# Designing a nanobody against FdhD

A methionine on a helix of FdhD, a bacterial sulfur carrier protein, offers a flexible, oily side chain right beside an aspartate and an arginine. This mixed patch and a nearby strand form the site for a 113-residue nanobody. All structures and effects described here come from computer prediction, and none has been confirmed by experiment.

Target sequence: MSAGKNTTFYQALHCNKKGVCQIDSIELIGEEPLMIRVEDKPYSVVMRTPGEEVFHAAGICLGEGIVDSPDDFKTIGHDINLDPNIVDIWLTPERKKKIPDLLKRKSYISQTSCGICGKQLIKDLHQVLIPAEDGFKVDIEGIFNCVKMLSKKQNYYPRTRGSHAALLFDDQLEILTFAEDVGRHNALDKAIGKAFMDRTLSKASLLVLSSRISYELVQKAARAHLPMIISKSRPTALAVQMGQSLNMTLACAFEGSKLLVLCGEDRIIKK

Starting nanobody: QVQLQESGGGLVQPGGSLRLSCAASGTSSFKYFSGWYRQAPGKERELVASIGSAGKTDYAESVEGRFTISRDNVKNTLYLQMNSLKPEDTAMYYCRDFVSNSWGQGTQVTVSS

Predicted starting complex, target first:
């Protein structure tokens, strides 16, 4: 059967403070499970807005170290019965030989994140993540233009108020990929996955997020070698510590005209 | 709308050759991952060959060395060159666009003396 809808109309009672009510038809963001299988075994189930499932799965695989290149996939696609909520991933024999070591490291970090301090988590991440390279710079006007473009690209949010978005730019501030999803992690995975599968991810230099930056979003961006993240909300403290240790620039744009630069300010041209 | 149209099947003697084609329309995703599957009577549909975005190919062990997959991204067409055909290659052959989650209707290949 076809994938579920990415938005759905629903009847709702719209009331003001005086208790005057009317029935309105409102649009709500879709949320359905996606099963990701690797080598015929369940790997992950994520709740996401339907659409772009193969790119979403590719982004997850990159972020979690299942692959380093699209060539590590033997195949990636929906299951053989065309279930829109299942993506099947098969790896090359060469990549499979490397996965147990990578999975042990990722599994160790997952297993030890509960109850550990941020200093230990950052040390563990340096064993699997490479600091961002220098070279990319952008002025403040360019940053705000990129932030404005996120709002212009968002299609679900104006209609549902229930989605997040990720937008990737190259070093000339041209759009590479965009994705929108009920989940902020899903939006980033979809955007990264598209650029990854297009083989344009190496050009990506600036990421704009509609949400706050969490440590998981920094990890995903670092796996994609992204040097800069601009968000619309303040990052978490751990995300800033990770960004600092990985030589990344993290900033948030607020009040329509202000920018807080939390780390990596030498990539920002301040004229 | 995505449409995949296979052609090139037929009856051939053991040791013979056939070239299958699959023309895709209504999609730009054929270039990422596409491939050929086959289904013999009473058996499950199996992957025969796949081709990725940089042209990297992969083959089922049973056909390696005999079959060659290729893709023309300008014509949006997938090909399968089948040489040294054996009776066990008899099946309905389907092309697939892995990203758009689409199958063709199939083309029959029959290898018999």
């Amino acid at each position: 059967m076809s994938a579920g809808k990415n938005t759905t109309f629903y009847q709702a009672l719209h009331c003001n403070k005086k208790g005057v009510c009317q029935i309105d038809s409102i649009e709500l963001i879709g949320e359905e499970p996606l099963m990701i299988r690797v080598e015929d075994k369940p790997y992950s189930v994520v709740m996401r807005t339907p659409g772009e499932e193969v790119f979403h799965a590719a982004g997850i695989c990159l972020g979690e170290g299942i692959v380093d290149s699209p060539d590590d996939f033997k195949t990636i696609g929906h299951d053989i019965n065309l279930d829109p909520n299942i993506v099947d991933i098969w790896l090359t024999p060469e990549r499979k030989k490397k996965i147990p070591d990578l999975l042990k490291r990722k599994s160790y970090i997952s297993q030890t994140s509960c109850g550990i301090c941020g200093k230990q988590l950052i040390k563990d991440l340096h064993q699997v993540l490479i600091p961002a390279e220098d070279g990319f710079k952008v002025d403040i006007e360019g940053i705000f233009n990129c932030v404005k473009m996120l709002s212009k690209k968002q299609n679900y949010y104006p209609r549902t108020r229930g989605s997040h978005a990720a937008l990737l730019f190259d070093d000339q501030l041209e759009i590479l990929t965009f994705a929108e999803d009920v989940g902020r992690h899903n939006a980033l995975d979809k955007a990264i996955g598209k650029a990854f599968m297009d083989r344009t991810l190496s050009k990506a230099s600036l990421l704009v997020l509609s949400s706050r930056i969490s440590y998981e979003l920094v990890q995903k961006a670092a796996r994609a070698h992204l040097p800069m993240i601009i968000s619309k909300s303040r990052p978490t403290a751990l995300a800033v510590q990770m960004g600092q240790s990985l030589n990344m620039t993290l900033a948030c744009a607020f009040e329509g005209s202000k920018l807080l630069v939390l780390c990596g300010e030498d990539r920002i041209i301040k004229k | 709308q995505v449409q995949l149209q296979e052609s090139g099947g037929g009856l051939v003697q053991p040791g013979g050759s056939l070239r299958l084609s699959c023309a895709a329309s209504g999609t730009s995703s054929f270039k990422y991952f596409s491939g050929w599957y086959r289904q013999a009577p009473g058996k499950e549909r199996e992957l025969v060959a796949s081709i990725g975005s940089a042209g990297k190919t992969d083959y089922a062990e049973s056909v390696e060395g005999r079959f060659t997959i290729s893709r023309d991204n300008v014509k949006n067409t997938l090909y399968l060159q089948m040489n040294s055909l054996k009776p066990e290659d008899t099946a309905m052959y389907y092309c697939r666009d892995f990203v758009s989650n689409s199958w063709g209707q199939g083309t029959q290949v029959t290898v018999s003396s």

Residues are numbered sequentially along each chain, without an antibody numbering scheme. Each design is made from the best design so far and compared with it.

1. What does a hydroxyl do on a CDR1 ring? F33Y alters a phenylalanine that rests against the target's F73, T75, I76 and M197. Predicted binding is much weaker, and the model finds no reliable placement for the nanobody. A polar group may be costly in this largely nonpolar spot, so F33 stays.

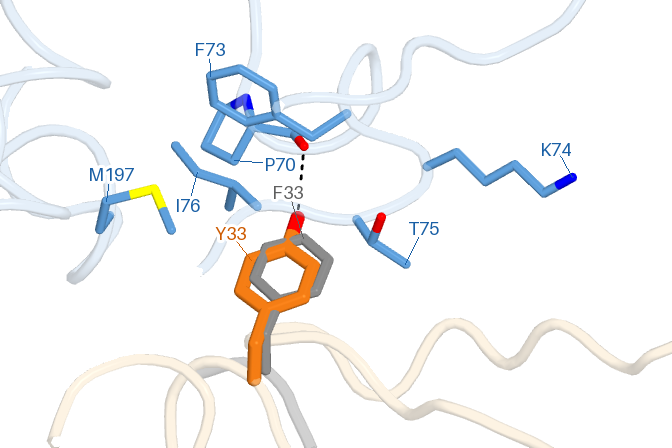
F33Y is shown near target F73, T75, I76 and M197, with the old side chain gray, the new one orange and the target's residues blue. These views use one predicted model apiece and draw its polar contacts as dashes; a bond that most other predictions lack is treated as absent in the text.

2. How does threonine compare with aspartate in CDR2? D58T replaces a residue that forms a salt bridge with the target's K74. The substitution is predicted to diminish binding sharply and leaves the complex poorly defined. Losing the negative charge beside the lysine is a plausible cause, and D58 is kept.

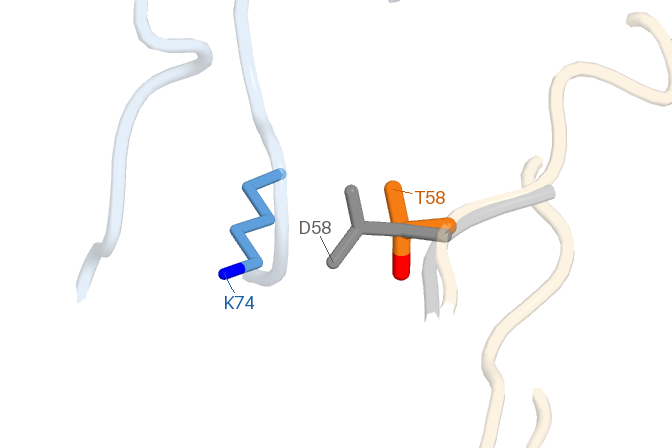
D58T is shown beside target K74.

3. What happens when a CDR2 glycine gains a side chain? G52N changes a position with no consistent target contact. Predicted binding is improved. N52 hydrogen-bonds to the target's D71, and framework W103 gains a bond to the backbone of target I80. The new polar links probably outweigh some lost packing at the binder's F33, Y37 and D58. This becomes the best design so far.

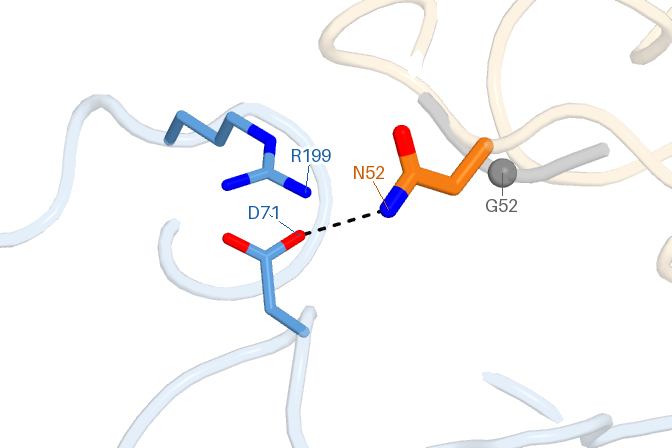
G52N is shown with target D71 and R199.

4. Can leucine and histidine stand in for two asparagines? N52L/N101H replaces the residue bonded to target D71 and a CDR3 residue that touches target H78 and L82 and bonds to the L82 backbone. Predicted binding is greatly reduced, with no dependable model of the complex. Leucine's side chain cannot hydrogen-bond and histidine has a different shape, so either could be responsible. Both asparagines remain.

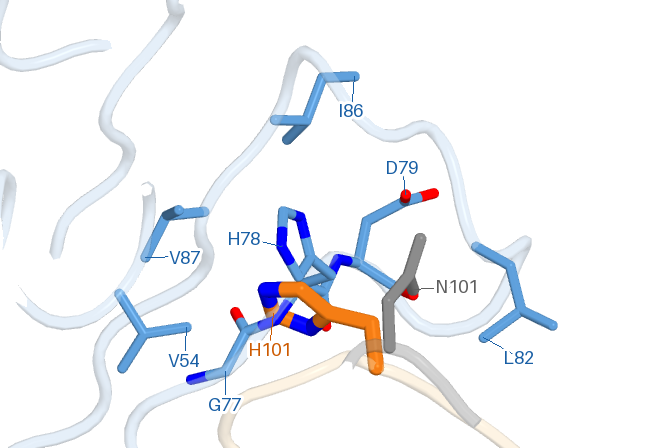
N101H is shown near target H78, D79 and L82, with the variant laid onto the earlier design's pose.

5. What about glycine at 52 with glutamine at 58? N52G/D58Q removes the amide bonded to target D71 and replaces an aspartate that now only grazes target K74. Predicted binding is far weaker. The nanobody shifts, Q58 bonds to the target's R37 and D40, and hydrogen bonds from the binder's Y32, R96 and N101 disappear. The original CDR2 pair may help set the orientation, and it is retained.

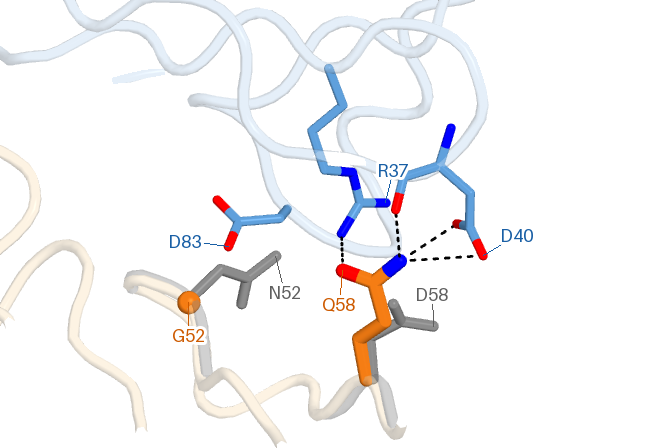
D58Q/N52G is shown with target R37, D40 and D83, with the old binder laid onto the new pose.

6. How does CDR2 respond to one larger residue and one smaller? In S53I/A54G, the outgoing serine hydrogen-bonds to target R199 and the M197 backbone, while the alanine leans on R199. The pair is predicted to boost binding. I53 nestles against target P70, D71, M197 and R199, the G54 backbone bonds to D71, and N52 switches to the D71 backbone. Isoleucine probably covers more surface while glycine lets the loop approach, though their contributions cannot be separated. Both are carried forward.

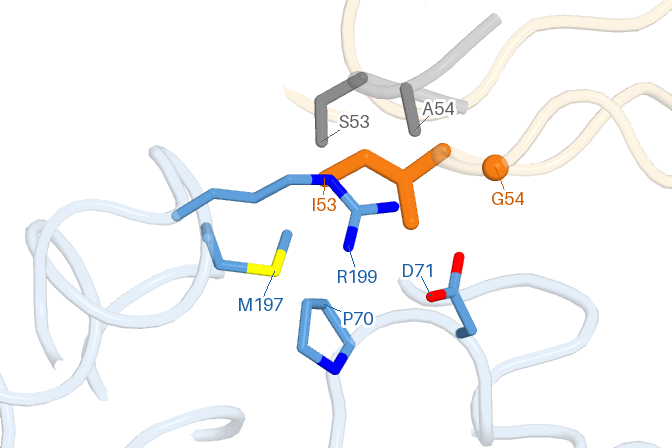
S53I/A54G is shown among target P70, D71, M197 and R199.

7. What does a negative charge do in CDR3? N101E replaces the asparagine lying against target H78 and L82. Predicted binding drops steeply, and the nanobody has no convincing position. Glutamate's extra length, or its charge near target D79, may suit this spot less than a compact neutral amide. N101 is kept.

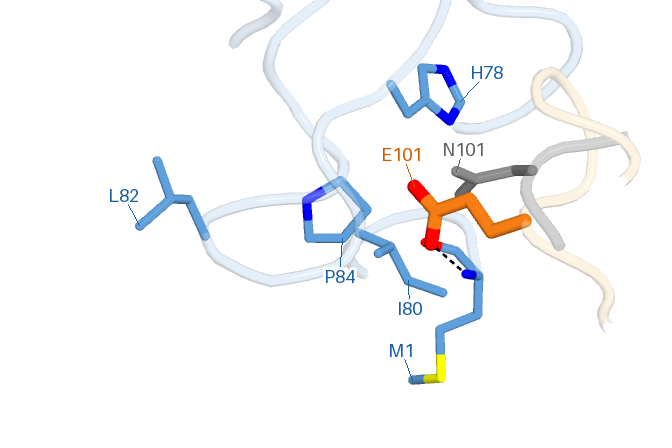
N101E is shown near target H78, I80, L82 and P84.

8. How do tyrosine and proline fare along the target's strand? F33Y/F98P changes two rings: F33 touches target F73 through I76 and M197, and F98 in CDR3 covers T75, I76 and G77. Predicted binding is much weaker. Y33 keeps its neighbors and bonds to the target's P70 backbone, so the hydroxyl can find a partner. P98 gains a backbone bond with target H78 but loses T75 and I76. Reduced packing may contribute, although F33Y alone was already unfavorable. Neither substitution is adopted.

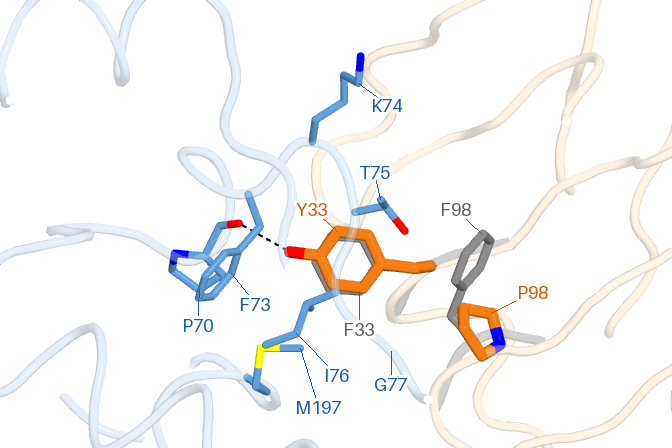
F33Y/F98P is shown with target P70, F73 through G77, and M197.

9. What follows from smaller side chains in CDR1 and CDR3? Y32I/N101S replaces a tyrosine that meets target F55, M197 and D198 and hydrogen-bonds to D198, along with the asparagine beside target H78 and L82. The pair is predicted to diminish binding greatly, and no trustworthy pose emerges. Isoleucine lacks both ring and hydroxyl, and serine has less reach, so either could explain it. The best design so far stands.

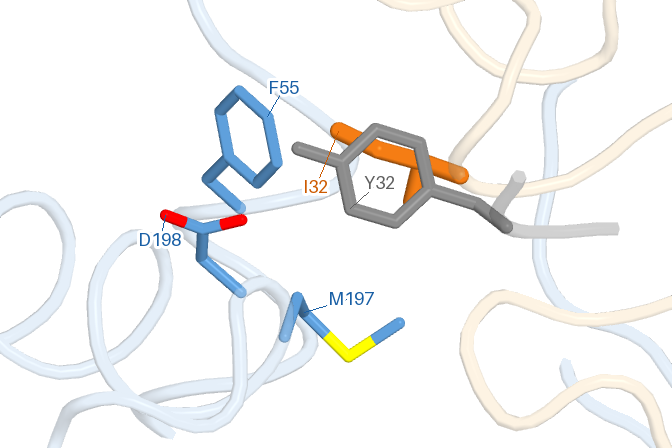
Y32I is shown with target F55, M197 and D198.

10. Does a residue without a steady target contact matter? S34A removes the hydroxyl from one such serine in CDR1. Predicted binding is stronger. A34 makes no lasting contact either, though the binder's V99 regains its contact with target V54. The contacts do not really explain the gain, which may come from a subtle adjustment within the nanobody. A34 is carried forward.

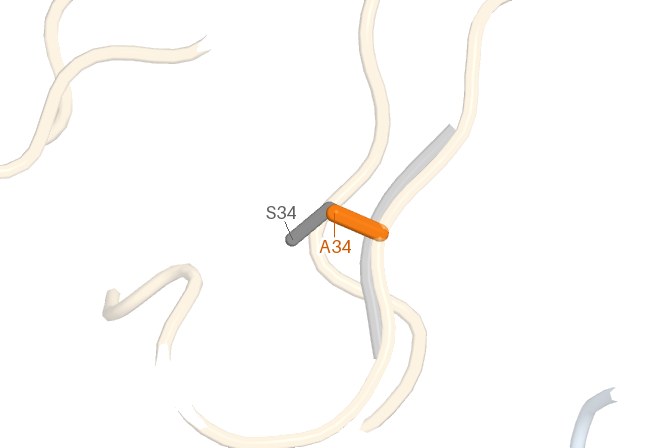
S34A is shown with no target residue close enough to be drawn.

11. With A34 in place, how do the original residues at 53 and 54 compare? I53S/G54A replaces the isoleucine against target P70, D71, M197 and R199, and the glycine bonded to D71. Predicted binding is greatly reduced. S53 bonds to R199 but lacks the broad packing, and A54 merely brushes D71 and R199. This supports the idea that the isoleucine and glycine pair seats the loop more closely, and that pair stays.

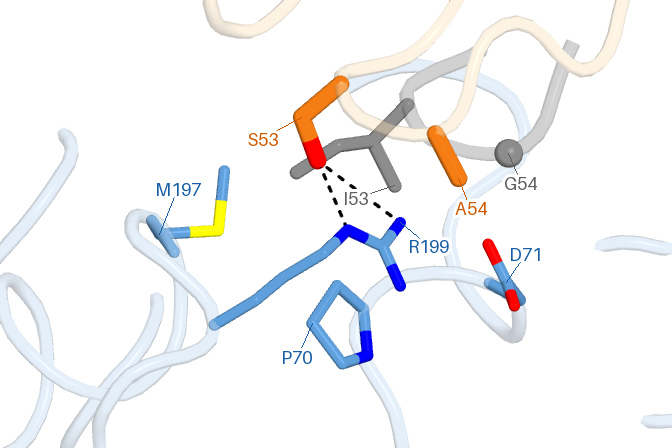
I53S/G54A is shown among target P70, D71, M197 and R199.

12. How does a ring compare with valine in CDR3? V99F enlarges a side chain that touches target V54 and F55. Predicted binding is weaker. F99 keeps both neighbors and reaches target M197, but the binder's N101 loses its bond to the target's L82 backbone. The added bulk may nudge the loop out of position, so V99 remains.

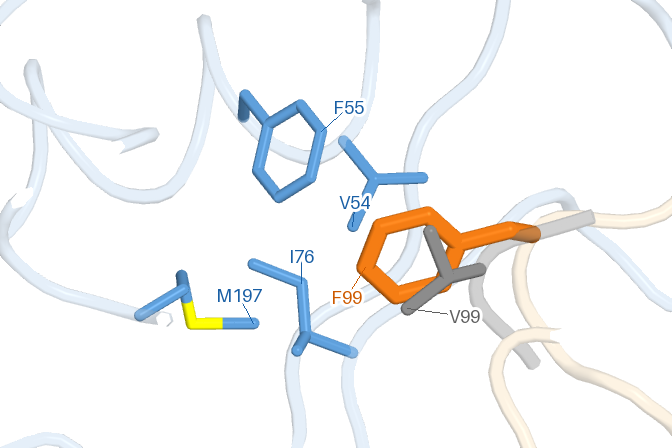
V99F is shown with target V54, F55, I76 and M197.

13. What do histidine and threonine do on either side of the CDR2 turn? In N52H/D58T, the outgoing asparagine bonds to the backbone of target D71 and F73 and touches K74, while the aspartate forms a salt bridge with K74. Predicted binding is far weaker. H52 bonds instead to target R199 and the P70 backbone, and T58 touches K74 without a charge. The binder's G54 and K56 lose their links to target D71 and E94, suggesting a disturbed loop. D58T was unfavorable alone, so histidine's share is unclear, and neither is kept.

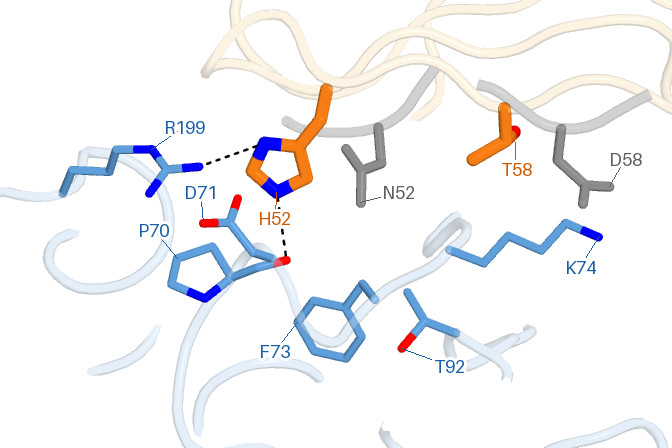
N52H/D58T is shown with target P70, D71, F73, K74, T92 and R199.

14. What does glutamate do in the turn itself? G54E replaces the glycine whose backbone bonds to target D71. It is predicted to diminish binding sharply. E54 puts its negative charge against D71, and the binder's N52 loses both backbone bonds and its K74 contact. Repulsion and crowding probably outweigh a new salt bridge from binder K31 to target D198. G54 stays.

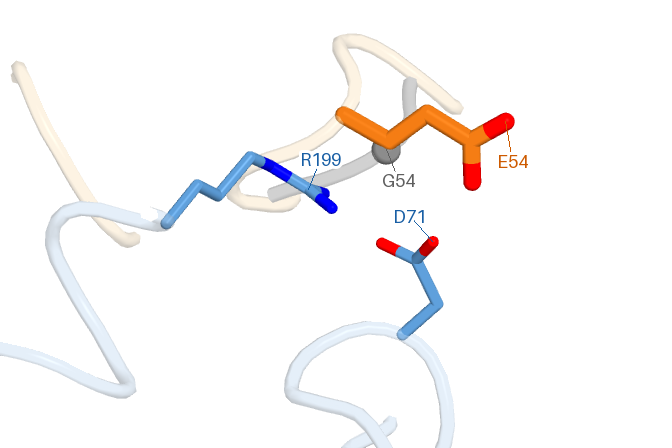
G54E is shown with target D71 and R199.

15. How do two conservative substitutions fare? I53V/K56R shortens the side chain against target P70, D71, M197 and R199 and swaps the lysine paired with target E94. Predicted binding is essentially unchanged. V53 loses M197, while R56 keeps the E94 salt bridge and touches target T92. The binder's D58 loses its bridge to K74 as K31 gains one to D198. Gains and losses may cancel, and the best design so far is retained.

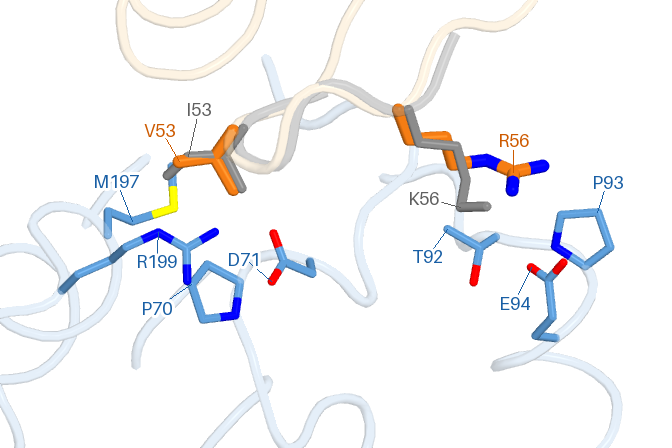
I53V/K56R is shown with target P70, D71, T92, E94, M197 and R199.

16. How does histidine behave opposite a lysine? D58H replaces the aspartate paired with target K74. Predicted binding is much reduced. H58 only skims K74, the binder's N52 loses contact with that lysine, and CDR3 contacts rearrange. Since the previous design lost the salt bridge without a penalty, aspartate's size and shape may matter along with its charge. D58 is kept.

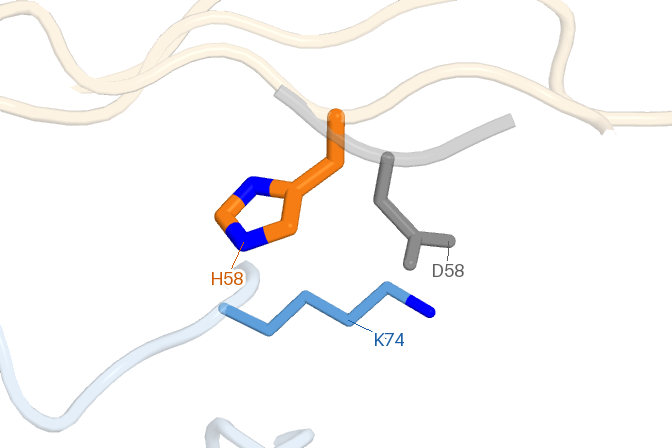
D58H is shown beside target K74.

The best design overall is design 10, which carries S34A/G52N/S53I/A54G. Its interface is confidently modelled, and its predicted binding is much stronger than that of the starting nanobody.

Final nanobody: QVQLQESGGGLVQPGGSLRLSCAASGTSSFKYFAGWYRQAPGKERELVASINIGGKTDYAESVEGRFTISRDNVKNTLYLQMNSLKPEDTAMYYCRDFVSNSWGQGTQVTVSS

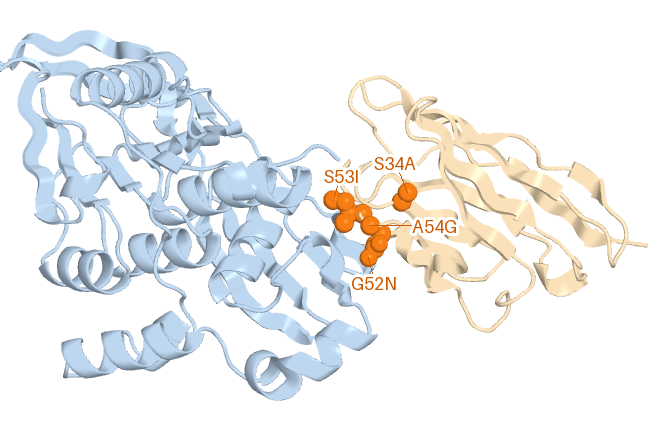
The whole final complex is shown with the target pale blue, the binder pale orange and the side chains that differ from the start as orange spheres.

The predictions favor a binder that covers the target's nonpolar surface and hydrogen-bonds to its exposed backbone. Aromatic residues form the center: binder Y32 meets target F55, M197 and D198, while F33 and F98 lie along the stretch from F73 to G77. Compact V99 suits target V54 and F55. Binder R96, N101 and W103 bond to the backbone between target H78 and L82, and framework Y37 and R45 rest against target I80.

In CDR2, the predictions favor asparagine at 52 for the target's backbone, a branched nonpolar residue at 53 beside target P70, and glycine at 54 next to target D71. A positive residue at 56 pairs with target E94, and aspartate at 58 faces K74. Just outside the contact surface, alanine is preferred to serine at 34. The changes they disfavor are tyrosine at 33, glutamate at 54 or 101, an aromatic ring at 99, and every tested replacement of D58.